The target is the FAD assembly factor SdhE from Thiohalophilus.

Target sequence: MTMLTDSTPEQSRIYWQCRRGMLELDLMLQPFVENHFTRLTQQQRDALATLLTYPDQQLLDYLLGYGVPHDKDVADVAEQIRNAAGT

Starting nanobody, numbered sequentially along the chain: QVQLQESGGGSVQAGGSLTLSCAASGYTDSTFVMGWFRQAPGKENEGVAAIFTGDGGTTYADSVKGRFTISRDNAKDTVYLRMNSLKPEDTAIYYCASFGKDPRRKSYRDYWGQGTQVTVSS

All structures and effects described here come from a structure prediction model rather than measurement, and may not reflect real binding.

Consider F32K+A97R+K101Y, which is predicted to weaken binding greatly. The binder's F32, in CDR1, had rested against the target's S12 and Y15, while A97 and K101 in CDR3 contributed little contact. The model cannot place this design reliably, so no single swap can be blamed.

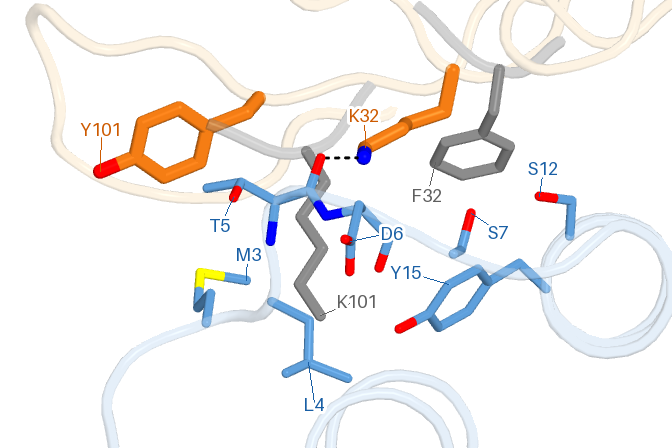
F32K and K101Y near the target's D6, S12 and Y15, with old side chains gray, new ones orange and target residues blue. Here and below, any dashes link polar atoms that lie close in one sampled model; the text counts only contacts that most of the models share.

The binder bearing F32K+V33A+K101Y is predicted to stick far better than the starting design, and becomes the running best. K32 trades phenylalanine's contacts for a salt bridge with the target's D6, Y101 settles against that same loop residue, and the smaller A33 still touches the target's W16. Since the first design also had K32 and Y101, the difference lies in shrinking V33, leaving out R97, or both.

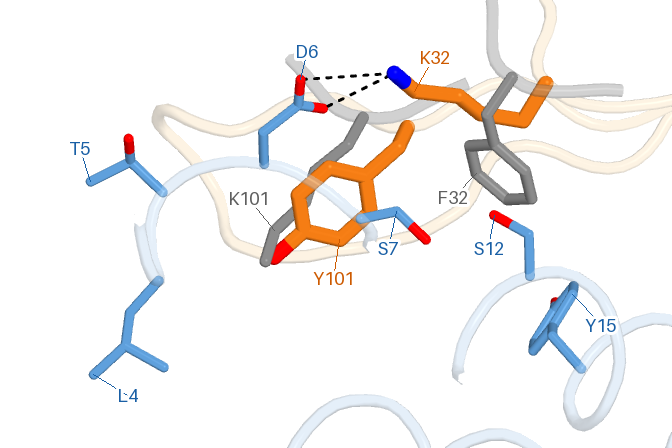
F32K and K101Y near the target's D6, S7, S12 and Y15.

As a result of F99I, predicted affinity rises, and the swap is kept. This CDR3 position stays against the target's Y15 and W16, giving up S12 and reaching R19. The binder's Y108 now hydrogen-bonds to the target's S12 instead of Q11. A compact, branched side chain may suit this helix by leaving its neighbors more room.

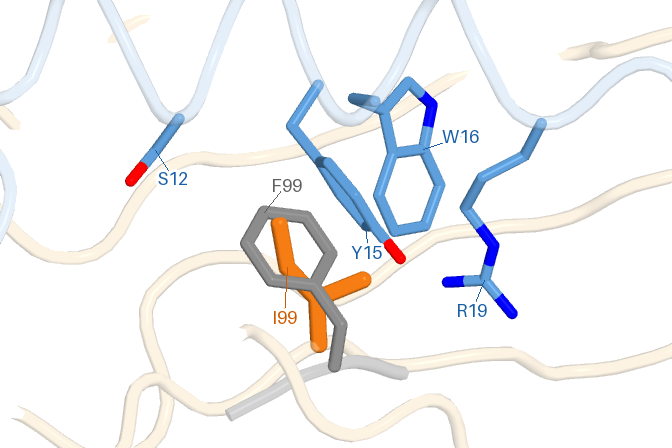
F99I with the target's S12, Y15, W16 and R19.

With F52I, the binder is expected to bind about as before, so the running best stands. In CDR2, isoleucine keeps the contact with the target's R13 and exchanges W16 for P9, while the binder's D110 loses its hydrogen bond to the target's Y15. An aromatic ring seems dispensable at 52.

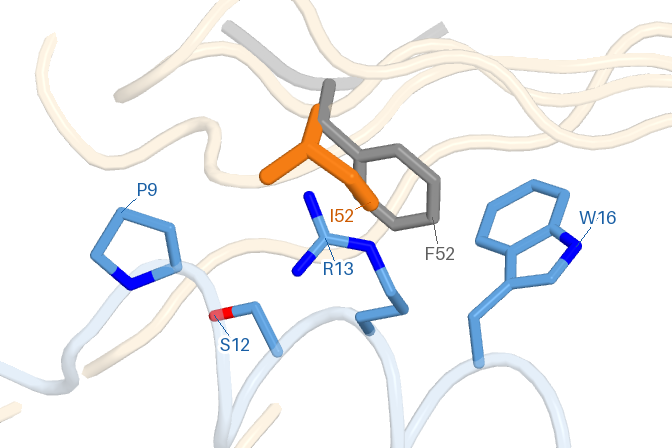
F52I with the target's P9, R13 and W16.

Take F52Y+I99L+Y108S, which makes predicted binding much worse and leaves no dependable pose. The binder's Y108 had lain along the target's S7, Q11, S12 and Y15, hydrogen-bonding to both serines. A serine could hardly cover that surface, though the other swaps may share the blame.

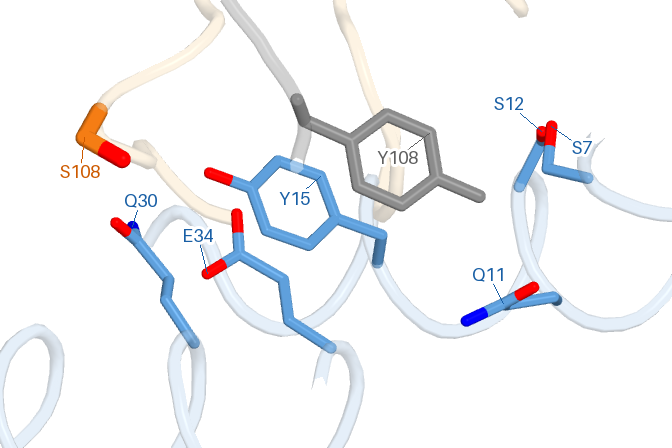
Y108S, overlaid on the earlier pose, with the target's S7, Q11, S12, Y15 and E34.

The design carrying A50I+D55W+P103H is expected to hold on far less well than the running best, and the model finds no convincing placement. In CDR2, tryptophan removes D55's salt bridge to the target's R13, and isoleucine adds bulk where A50 met the target's W16. Either could hurt, as could replacing CDR3's P103, which only grazed the target.

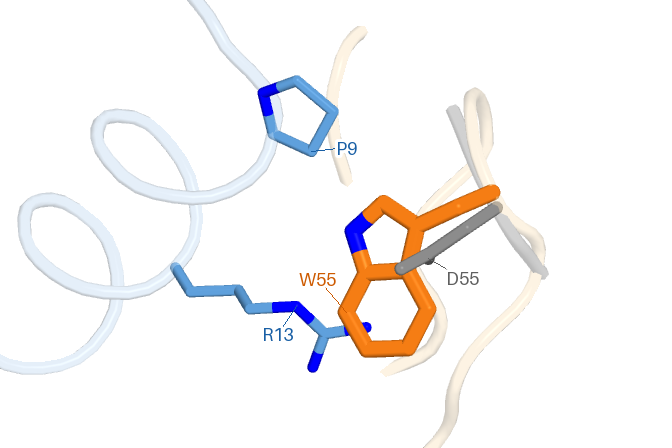
D55W, overlaid on the earlier pose, with the target's P9 and R13.

Following F52D, computed affinity drops sharply. The binder docks differently, with D52 forming a salt bridge to the target's R19. Phenylalanine and isoleucine both worked beside the target's R13, so the original arrangement probably favors a nonpolar side chain here.

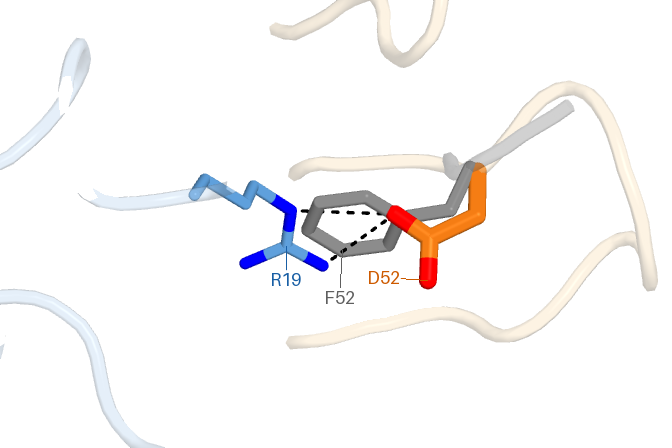
F52D with the target's R19, the old binder overlaid on the new pose.

Given F52M+D55S+S107L, the binder is predicted to bind much less readily, with no trustworthy pose. Methionine keeps position 52 nonpolar, and CDR3's S107 had only brushed the target's E34. Losing D55's salt bridge to the target's R13 is again a plausible cause, though it is not isolated.

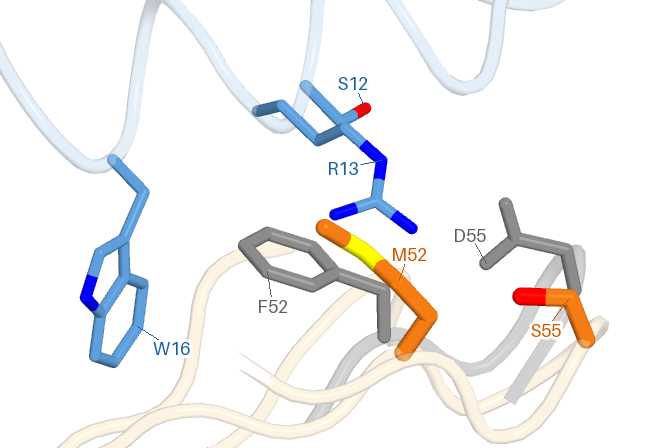
F52M and D55S, overlaid on the earlier pose, with the target's S12, R13 and W16.

Consider D110L, which greatly weakens modelled binding and leaves the placement uncertain. This CDR3 aspartate had hydrogen-bonded to the target's Y15 and formed a salt bridge with R19. Leucine is similar in size but can do neither, suggesting that polarity matters here.

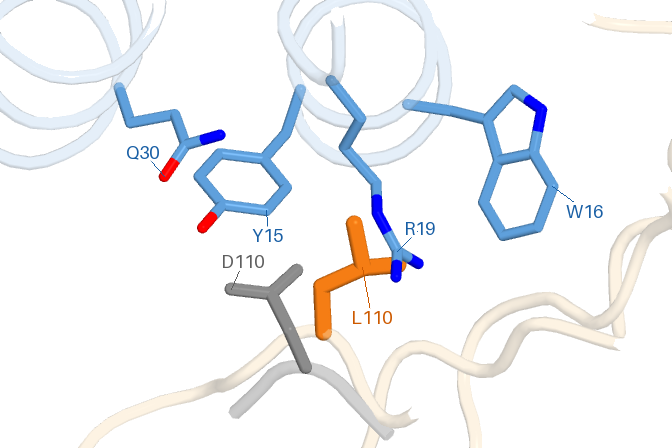
D110L, overlaid on the earlier pose, with the target's Y15, W16 and R19.

The binder bearing F52I+A97R+R109Y is predicted to stick better than the running best, and replaces it. I52 again meets the target's P9 and R13, and Y109, like the arginine before it, makes no lasting contact. Where A97 hardly reached the target, R97 lies against W16 and R19 and hydrogen-bonds to W16's backbone, while the binder's I99 and D110 let go of R19.

F52I alone was neutral, so R97 is the likeliest contributor, though the swaps came together. The first design also had R97; perhaps it needs the room opened by A33 or I99.

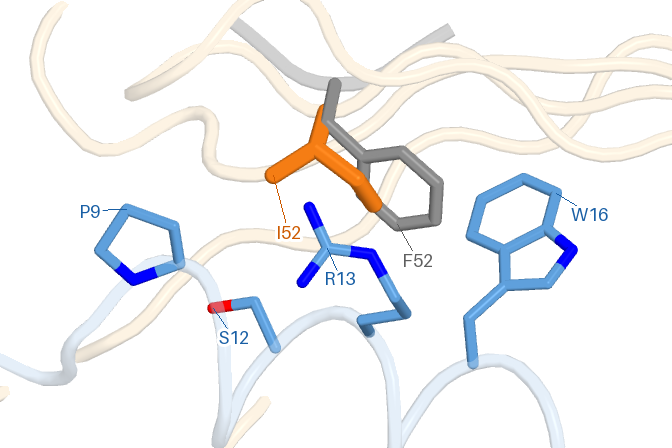
F52I with the target's P9, S12, R13 and W16.

As a result of I99R+Y101R+D110N, much of the predicted affinity is lost, along with any reliable pose. The swaps put positive charges where I99 met the target's Y15 and W16 and where Y101 met D6 and S7, and neutralize position 110. That may be too much positive charge for a helix carrying arginines of its own.

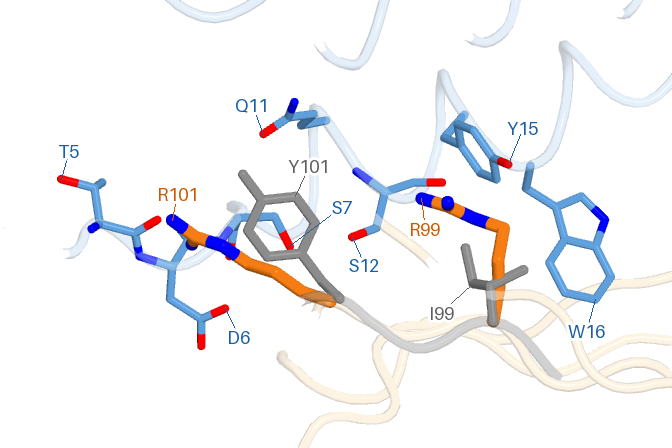
I99R and Y101R, overlaid on the earlier pose, with the target's D6, S7, Y15 and W16.

With K32H+M34W+P103W, the binder is expected to bind far less readily, and the model cannot settle on a placement. Mostly uncharged histidine is a poor substitute for K32 in the salt bridge with the target's D6. The tryptophans also add considerable bulk at positions that only skimmed the target.

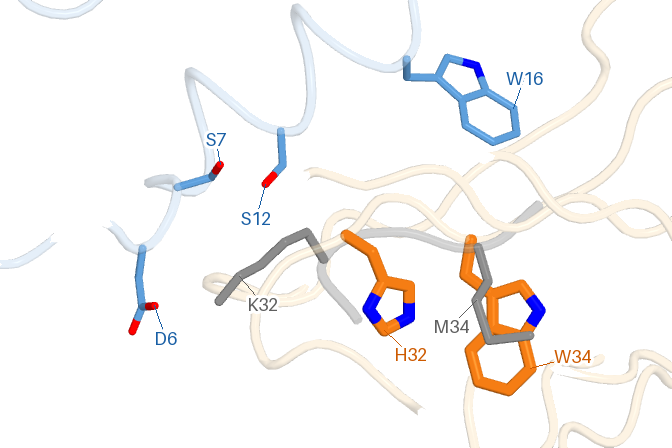
K32H and M34W near the target's D6, S12 and W16.

Take K32Y+I99W+P103Y, which also makes predicted binding much worse, with no dependable pose. Tyrosine cannot form K32's salt bridge, and tryptophan may crowd the target's Y15 and W16. Every design replacing P103 has fared badly, but always alongside other swaps.

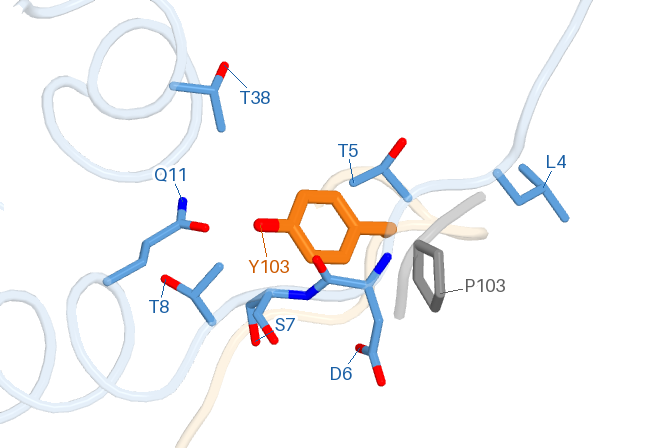
P103Y, overlaid on the earlier pose, with the target's L4, T5 and D6.

The design carrying G54W is predicted to hold on less well than the running best. The new CDR2 tryptophan rests on the target's P9, which glycine scarcely reached, but the binder's D55 loses its own contact with P9. The ring may displace its neighbor, or the loop may need glycine's flexibility.

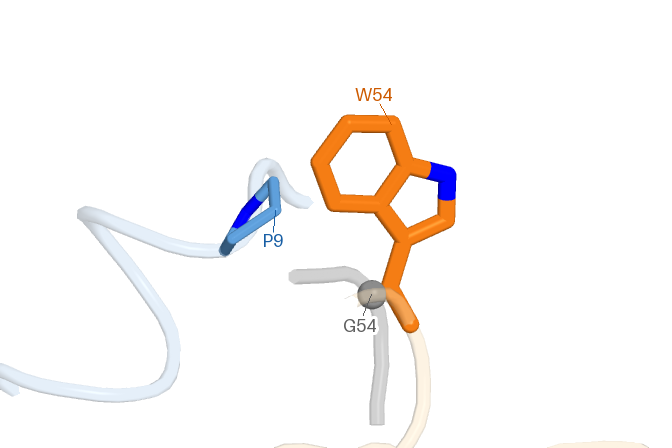
G54W with the target's P9.

Following R97L+I99F+Y101F, computed affinity falls. L97 still touches the target's W16 and R19 but cannot make arginine's hydrogen bond, F99 regains S12, and F101 keeps tyrosine's contacts. The binder's D110 recovers its salt bridge to R19 but loses its hydrogen bond to Y15. The decline fits the earlier preference for I99 and a possible role for R97, without separating them.

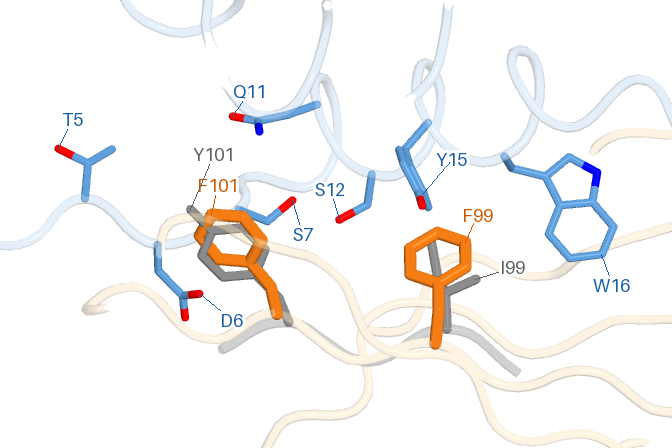
I99F and Y101F with the target's D6, S7, S12, Y15 and W16.

Given K32F+I99L+Y108V, the binder is predicted to bind far less readily, and its placement is unreliable. The swaps remove both K32's salt bridge and Y108's ring and hydroxyl. Both designs that shrink Y108 also contain L99, so their effects remain entangled.

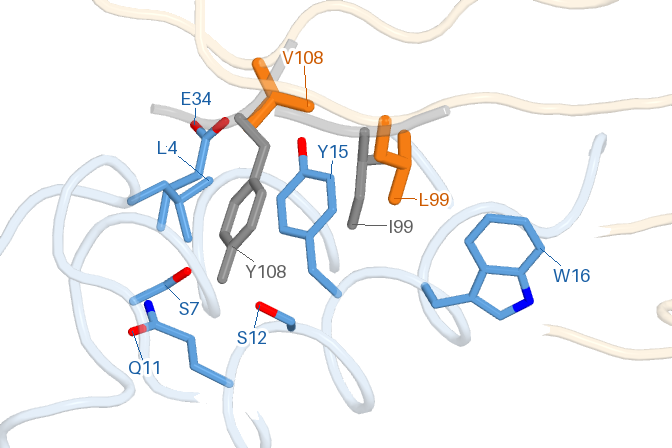
Y108V and I99L near the target's S7, Q11, S12, Y15 and W16.

The best design overall carries F32K+V33A+F52I+A97R+F99I+K101Y+R109Y. It has a confidently modelled interface and is predicted to bind far better than the start.

Final sequence: QVQLQESGGGSVQAGGSLTLSCAASGYTDSTKAMGWFRQAPGKENEGVAAIITGDGGTTYADSVKGRFTISRDNAKDTVYLRMNSLKPEDTAIYYCRSIGYDPRRKSYYDYWGQGTQVTVSS

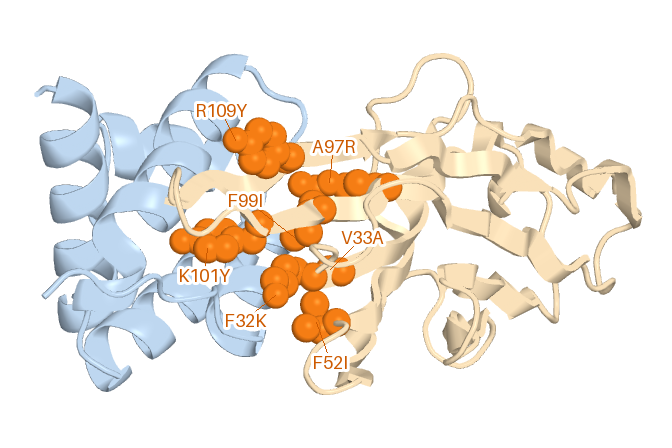
The final complex, with the target pale blue, the binder pale orange and side chains that differ from the start as orange spheres.

The predictions favor a binder that covers the target's Y15 and W16 with modest nonpolar side chains: alanine at 33 and 50, and isoleucine rather than phenylalanine at 99. The binder's framework residues F37 and W112 lie against the target's R19, and R97 adds a hydrogen bond to W16's backbone. Position 52 suits isoleucine or phenylalanine.

Around that core, the favored designs pair the binder's K32 with the target's D6, and its D55 with the target's R13. They keep tyrosine at 101 against the D6–S7 loop, tyrosine at 108 along S7, Q11, S12 and Y15, and aspartate at 110 beside Y15.

The clearest things to avoid, each tested alone, are aspartate at 52, leucine at 110 and tryptophan at 54. Designs that shrink Y108, replace P103 or break the salt bridges at 32 and 55 are also predicted to bind poorly, though that evidence comes only from combined swaps.